# Side-chain requirements of a minibinder for a bacterial aldo/keto reductase

## The starting complex

The starting design is an 89-residue minibinder that rests its first two helices and an aspartate-rich loop against a bacterial diketogulonate reductase-like aldo/keto reductase.

Target sequence: MSDVPWKSLKNGFAIPVLGQGTWRMGGVDTPDTANDDADIAAIRRGIATGLCHIDTAEMYAGGHAEELVGIAMKGQGIRRADYFLTDKVWKTHLRYDDVLRAAEASLKRLGTDYIDLYLIHQVNPDVPEEETIRAMNRLKREGVIRHIGVSNFSEERLKRAQAASDAPIVANQLHYNLRIREIEQCGLLDYCRSQDIMVIAWRPLRGLDLALPLIVTLAEKYGKTPSQIALNWLLCQENVVTITKAANPLHLAENMGALGWVLEKEDAERLRREYPAEAVSDAVPLI

Starting design: MMTIEEILEEILMILIAIHENMFKKGDKSKAAKIVMFLIALIRQILNDYFDDDDDDYGDDRRRRKKKKNVVYYLYYNPDDGDFFLRRRR

Here is the predicted structure of the unmutated complex.
């Protein structure tokens, strides 16, 4: 059924190396049902190819993306335990009671009784991490969520969250690709590796120069496409996994071709050294 | 009727299939280099003009500006038979 390999942390947390994202499914900021059938079909195509890690958020389409995920998972002949659901609490709901309510609402929209990985989606400077993490710890004790993660957290903020948590923080979802190298340059990638924390790279292909001569040369060397080289570069790193949107079946098939092989160490290091890197994210700040 | 994006995606998939077959045969000809370069070019056009695949975006999208026209410069180096692309926005 699934050809997508998993990576494991030392503490036993495991996650598929490639998942499917659901941003802009069911609308943008608010629900839009006009494309529901196509969106459900896209999620199901991902499931059929082995992408059983599904990444969604309460903020996506005002919750409608979660509803579409719930519909898409039904009738696929796959046990709930064989899916991996990542969901996220939005930055306006980080007070203790708001986290609890957000998780309950997300479960209802998803049509399930637990989430595998629950992330703090973005930082809210007005809410202490300790308060949010206390709610996350309760959700884990009650079996509502299986694992606690964060997204877009700096090293300093991640340390505060770790200190406040009764359970491991197993993931930080971060803007990371060949172009956006902030987490390497500021030491966050190394910190996560040293702390048994998975980096989930978002926008793995966004804004890349896939015609760069080195990438084209490596694509020729491995019999792959430039996109597959760029994805494999992320995935060859010990504690890095990624998510892509699977809406286009041709992109889905190409992305699946990034699996099942490994860039030679020297080639991956050439890409790291020679690809023109940008120091900061142009979308969500690392704070 | 197919959109321009759908046509480019279909061409890309055909080129990938050709590339994979050429690779299996050990084909390192000029034709094989052109196929790989076209794959890279079409992917860049798709990314520059048709990429709304934003896997984890939570900021206000109403403030995004439309992308400007992108100019692609194709270069060929006859000494090593390589193609490369430069782009400006």
């Amino acid at each position: 059924m699934s050809d997508v390999p998993w990576k494991s942390l030392k503490n036993g947390f495991a996650i598929p190396v490639l998942g499917q994202g659901t941003w802009r499914m069911g609308g943008v900021d608010t629900p839009d049902t006009a494309n529901d059938d196509a969106d459900i079909a896209a999620i199901r195509r991902g499931i059929a190819t082995g992408l059983c890690h599904i990444d969604t958020a309460e903020m996506y389409a005002g919750g409608h993306a979660e509803e579409l995920v719930g519909i898409a998972m039904k009738g696929q002949g796959i046990r709930r335990a064989d899916y991996f659901l990542t969901d996220k609490v939005w930055k306006t709901h980080l007070r203790y009671d708001d986290v609890l309510r957000a998780a309950e609402a997300s479960l209802k929209r998803l049509g399930t009784d637990y989430i595998d990985l629950y992330l703090i989606h973005q930082v809210n400077p007005d809410v202490p991490e300790e308060e949010t993490i206390r709610a996350m710890n309760r959700l884990k004790r009650e079996g509502v969520i299986r694992h606690i993660g964060v997204s877009n957290f700096s090293e300093e903020r991640l340390k505060r969250a770790q200190a406040a948590s009764d359970a491991p923080i197993v993931a930080n979802q971060l803007h990371y690709n060949l172009r956006i190298r902030e987490i390497e340059q500021c030491g966050l990638l190394d910190y996560c590796r040293s702390q048994d924390i998975m980096v989930i790279a978002w926008r793995p292909l966004r804004g890349l120069d896939l015609a760069l001569p080195l990438i084209v040369t490596l694509a020729e060397k491995y019999g792959k496409t430039p996109s597959q080289i760029a994805l494999n570069w992320l995935l060859c790193q010990e504690n890095v996994v990624t998510i892509t949107k699977a809406a286009n079946p041709l992109h889905l098939a190409e992305n699946m071709g990034a699996l099942g092989w490994v860039l030679e160490k020297e080639d991956a290091e050439r890409l790291r050294r020679e690809y023109p890197a940008e120091a900061v994210s142009d979308a969500v700040p690392l704070i | 009727m197919m959109t321009i994006e759908e046509i480019l995606e279909e061409i890309l998939m055909i080129l990938i299939a050709i590339h994979e077959n050429m690779f299996k045969k050990g084909d390192k000809s000029k034709a094989a280099k052109i196929v790989m370069f076209l794959i890279a070019l079409i992917r860049q056009i798709l990314n520059d003009y048709f990429d709304d695949d934003d896997d984890d975006y939570g900021d206000d999208r109403r403030r995004r500006k439309k992308k400007k026209n992108v100019v692609y410069y194709l270069y060929y180096n006859p000494d090593d038979g390589d193609f490369f692309l430069r782009r400006r926005r």

The first helix runs from the target's Leu250 and His251 to its Tyr222 and Gly223. The second covers a surface that includes target Leu210, Ala211, Val216 and Pro226, and the acidic loop reaches toward target Trp23, Trp202 and Arg203. All structures and outcomes described here are computational predictions, and none has been checked by experiment. Each candidate is compared with the reference, the best design so far.

## Polar contacts of the helices and loop

Incorporating the mutation Glu9 to Lys in the binder is predicted to reduce affinity. The glutamate hydrogen-bonds to target Asn248 and His251 and lies against Leu250. Lysine still touches Asn248 and His251 but bonds to neither, and new contacts elsewhere do not compensate. This site probably suits a hydrogen-bond acceptor better than a positively charged donor, and Glu9 is retained.

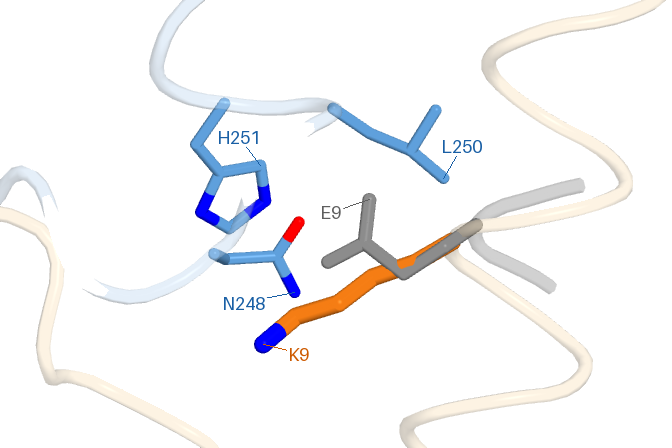
Binder Glu9 to Lys beside target Asn248, Leu250 and His251, with the old side chain in gray, the new one in orange and target residues in blue. Dashes in these pictures mark polar contacts in a single prediction; the text follows the consensus of the predictions, so the two can differ.

The next candidate, Gln44 to Ala, registers as a possible loss of affinity. In the reference, this glutamine of the second helix hydrogen-bonds to the backbone of target Leu208. Alanine has no side-chain group capable of that bond, which may explain the result, although its pose is too uncertain for contacts to be assigned. The glutamine stays.

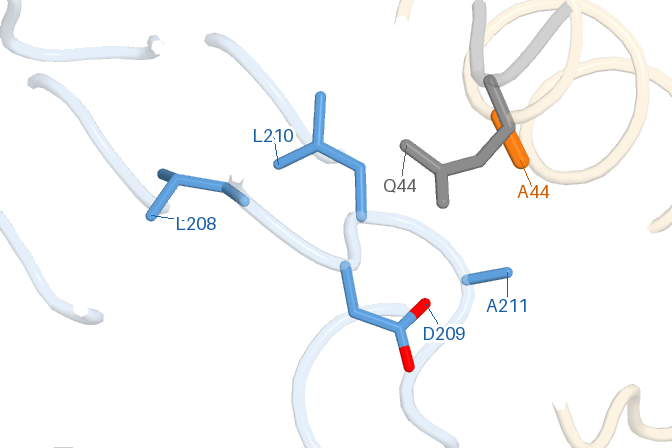
Binder Gln44 to Ala, shown with target Leu208, Asp209, Leu210 and Ala211.

Applied to the reference, Asp51 to Trp disfavors binding in the prediction. Both residues only graze target Arg206, so the contacts offer little explanation. One possibility is that the loop gives up a useful negative charge near the arginine without finding a place to bury the indole ring. The mutation is discarded.

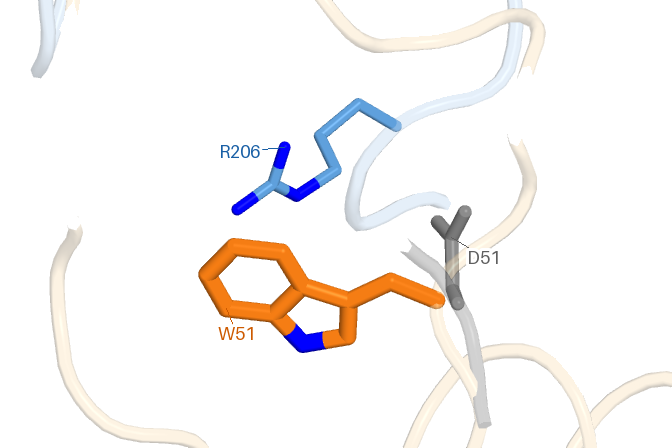
Binder Asp51 to Trp next to target Arg206.

## The first helix

In the His19 to Ser variant, the modelled interaction with the target is preserved. The binder's histidine lies against target Gly223 and hydrogen-bonds to the backbone of Lys224, whereas serine makes no consistent contact. The histidine's interactions therefore appear dispensable, but the candidate offers no advantage and the reference is unchanged.

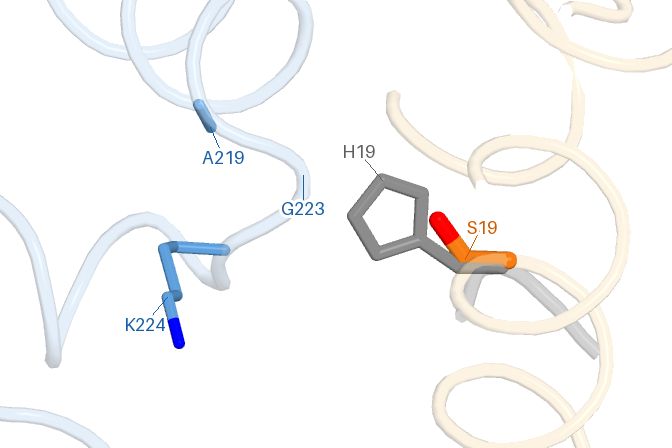
Binder His19 to Ser near target Ala219, Gly223 and Lys224.

With His19 to Lys, the predicted association seems to deteriorate sharply, and no reliable pose emerges. Because serine is tolerated, losing the histidine's contacts with target Gly223 and Lys224 is unlikely to be the whole cause. A long, positively charged side chain may instead be hard to accommodate so close to the target backbone and to another lysine. His19 is kept.

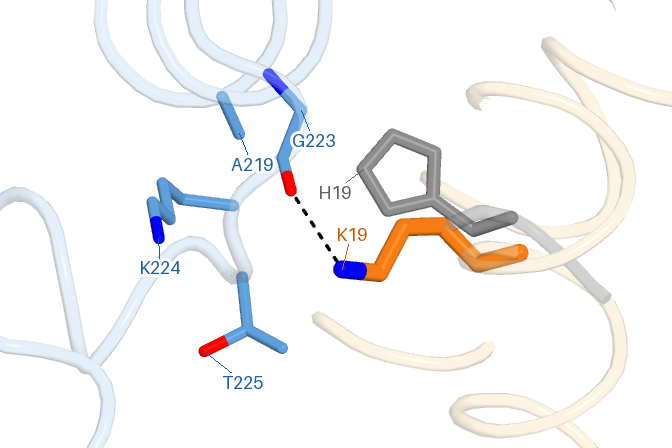
Binder His19 to Lys with target Ala219, Gly223, Lys224 and Thr225.

Changing Glu10 to Ile strengthens computed binding, and this candidate becomes the reference. The contacts do not account for the gain: both side chains merely brush target Leu250, and the neighboring binder Glu9 actually loses its hydrogen bonds to Asn248 and His251. Removing a charge beside a hydrophobic residue may help, as may an effect on the helix itself.

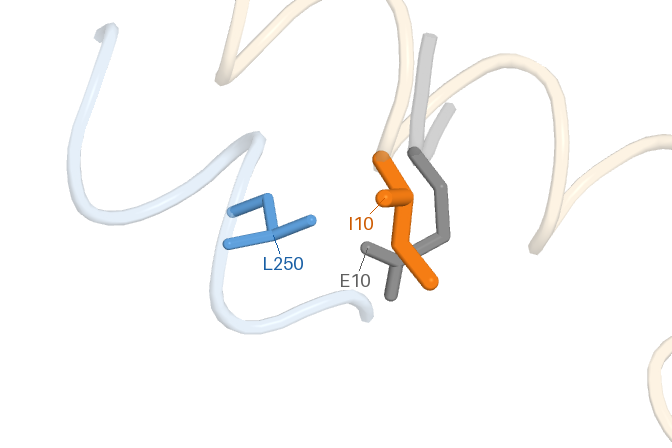
Binder Glu10 to Ile beside target Leu250.

## The acidic loop and the second helix

Incorporating Asp56 to Tyr is expected to boost affinity. The binder's aspartate forms a salt bridge with target Lys88 and hydrogen bonds with Tyr60, but it also sits close to the target's own Asp55, a like charge. Tyrosine gives up these interactions and rests against target Trp202, while binder Asp54 gains salt bridges to target Arg203 and Arg206. Relief of repulsion and the added aromatic contact plausibly outweigh the lost polar bonds. Tyr56 is carried forward.

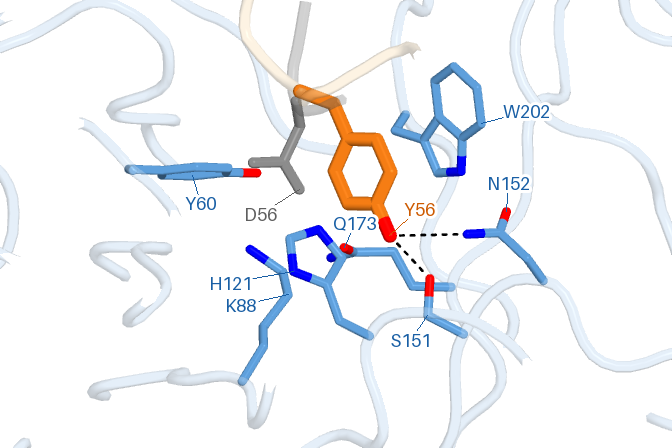
Binder Asp56 to Tyr among target residues including Tyr60, Lys88, His121 and Trp202.

Met36 to Ile, in the second helix, registers as a possible affinity gain. In the current reference, the methionine contacts target Ala219, Glu220 and Pro226; isoleucine keeps these and adds Val216. Binder Phe37 also settles against target Ala211, and binder Ala40 against Leu210 and Pro226. The shorter, branched side chain may let the helix sit more snugly on this largely nonpolar surface. The mutation joins the reference.

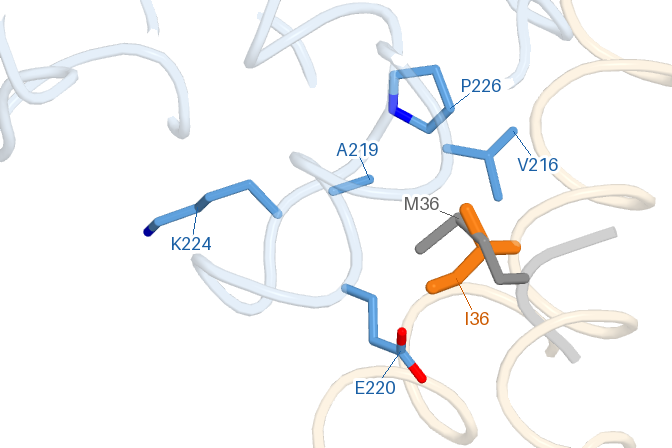
Binder Met36 to Ile with target Val216, Ala219, Glu220, Lys224 and Pro226.

Applied together, Ala40 to Gly, Asn47 to Val and Gly58 to Ser are predicted to favor binding. Glycine loosens the contact that alanine made with target Leu210, Ala211 and Pro226. Valine lies against target Leu205, which asparagine only skimmed, and serine lightly touches Ala283 where glycine had no consistent partner.

The pose also shifts: binder Arg43 trades its hydrogen bond to target His251 for one to Ser227, and binder Glu9 regains its bond to Asn248. The valine–leucine contact is chemically attractive, but no candidate separates the three mutations, so none can be credited individually. All three are adopted.

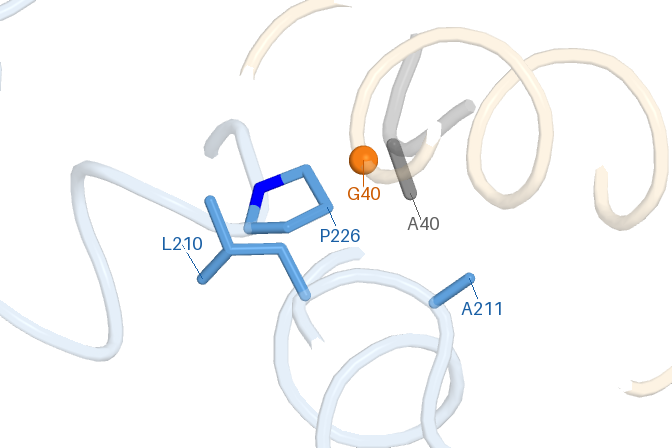
Binder Ala40 to Gly over target Leu210, Ala211 and Pro226.

## Hydrophobic and aromatic positions around the interface

In the variant combining Met13 to Ala, Phe23 to Arg and Phe84 to Thr, the predicted interaction is maintained. Alanine still contacts target Leu250, arginine keeps Gly223 but loses Tyr222, and threonine grazes Pro213 where phenylalanine had no stable contact. Binder Ile16 and His19 also lose touch with target Thr225 and Gly223, respectively. The three phenylalanine and methionine side chains seem replaceable as a group, but with no gain the reference stands.

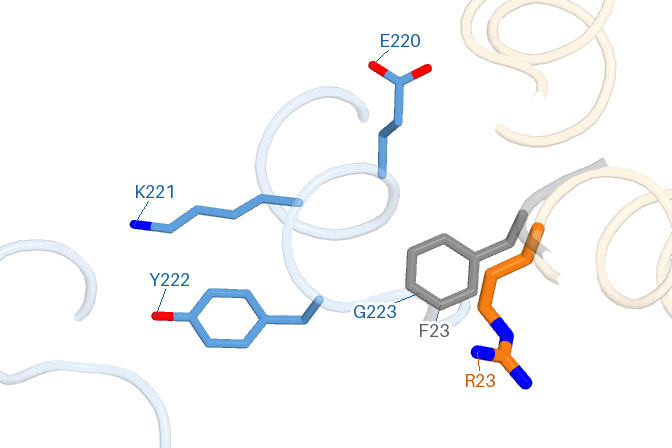
Binder Phe23 to Arg alongside target Glu220, Lys221, Tyr222 and Gly223.

With Leu41 to Phe, the modelled association seems to hold. Leucine and phenylalanine both make only glancing contact with target Ala211, so the larger ring apparently finds no further surface to cover. Leu41 remains.

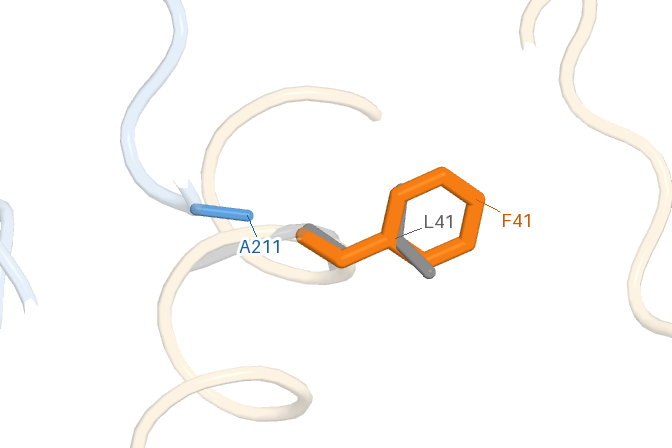
Binder Leu41 to Phe near target Ala211.

On its own, Phe23 to Arg leaves computed binding essentially as it is. Arginine again keeps target Gly223 and loses Tyr222, and binder Ile16 and His19 lose the same contacts as in the triple mutant. As with serine at position 19, this end of the first helix can evidently shed contacts at little cost. The mutation is not adopted.

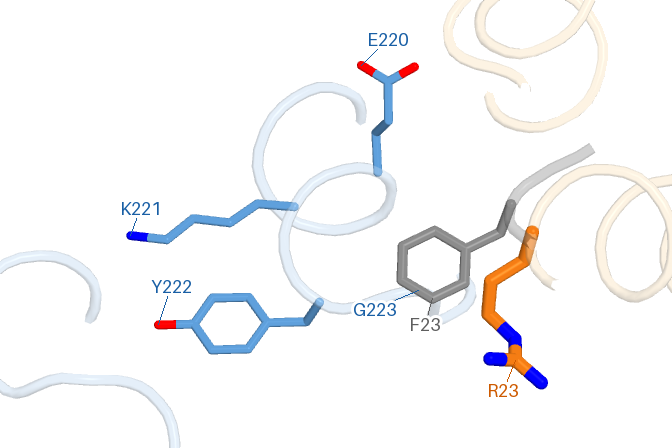
The single binder mutation Phe23 to Arg, with target Glu220, Lys221, Tyr222 and Gly223.

Incorporating Met13 to Ala alone is not expected to alter affinity. Alanine reaches target Leu250 as methionine does, suggesting that a methyl group suffices there. Some distant loop contacts disappear, including the salt bridge from binder Asp52 to target Arg24, without an evident net penalty. The reference keeps Met13.

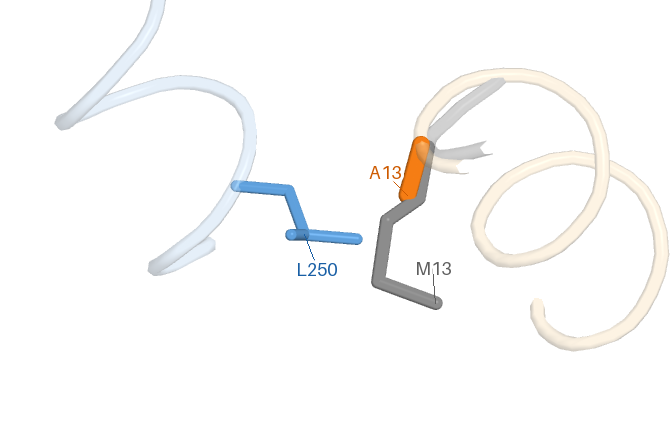
Binder Met13 to Ala against target Leu250.

Tyr57 to Pro registers as possibly neutral for affinity. The tyrosine only skirts target Trp23, Arg203, Ala283 and Val284, whereas proline nestles against Trp23, Met59 and Tyr60. However, binder Asp51 and Asp53 lose their interactions with target Arg206, and Asp52 loses its hydrogen bond to Trp23. Better nonpolar contact may thus be offset by lost polar bonds, and Tyr57 is retained.

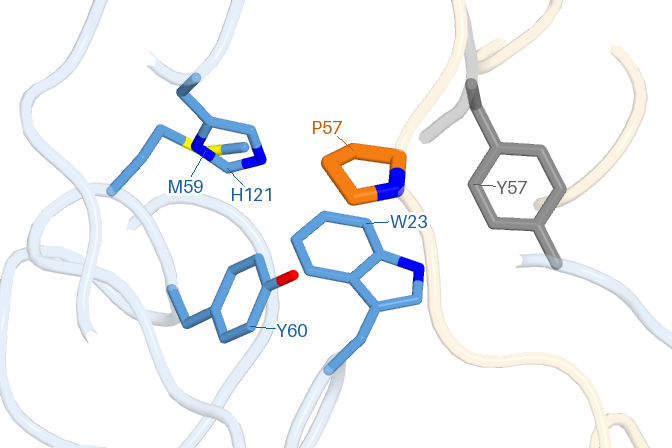
Binder Tyr57 to Pro with target Trp23, Met59, Tyr60 and His121, the old binder being superimposed on the new pose.

## The resulting interface

The best design overall carries Glu10 to Ile, Met36 to Ile, Ala40 to Gly, Asn47 to Val, Asp56 to Tyr and Gly58 to Ser. It is predicted to bind far better than the starting design, and its interface is modelled with confidence.

Final design: MMTIEEILEIILMILIAIHENMFKKGDKSKAAKIVIFLIGLIRQILVDYFDDDDDYYSDDRRRRKKKKNVVYYLYYNPDDGDFFLRRRR

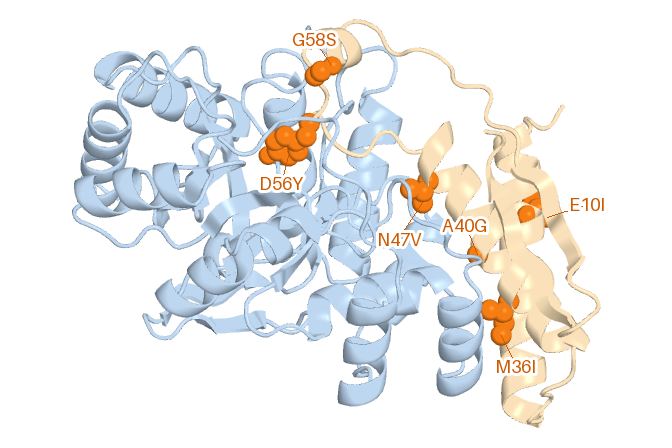
The final complex, with the target in pale blue, the binder in pale orange and side chains that differ from the start as orange spheres.

On the second helix, the predictions favor compact hydrophobic side chains supported by polar anchors. Binder Ile36 covers target Val216, Ala219 and Pro226, while Val47 meets Leu205, although its benefit is seen only together with Gly40 and Ser58. Binder Gln44 hydrogen-bonds to the target backbone, now at Leu205. Arg43, which is never mutated, forms a salt bridge with target Glu254.

In the loop, they favor tyrosine over aspartate at position 56, where the ring lies against target His121 and Trp202 and the side chain hydrogen-bonds to Ser151 and Gln173. Binder Asp52, Asp53 and Asp54 complement target Arg24, Arg206 and Arg203, respectively. On the first helix, glutamate is preferred to lysine at position 9, facing target Asn248, and isoleucine to glutamate at position 10.

Binder positions 13, 23, 41 and 57 tolerate the alternatives examined, and position 19 accepts serine. The changes to avoid, according to the predictions, are lysine at position 9 and especially at 19, alanine in place of Gln44, and tryptophan in place of Asp51.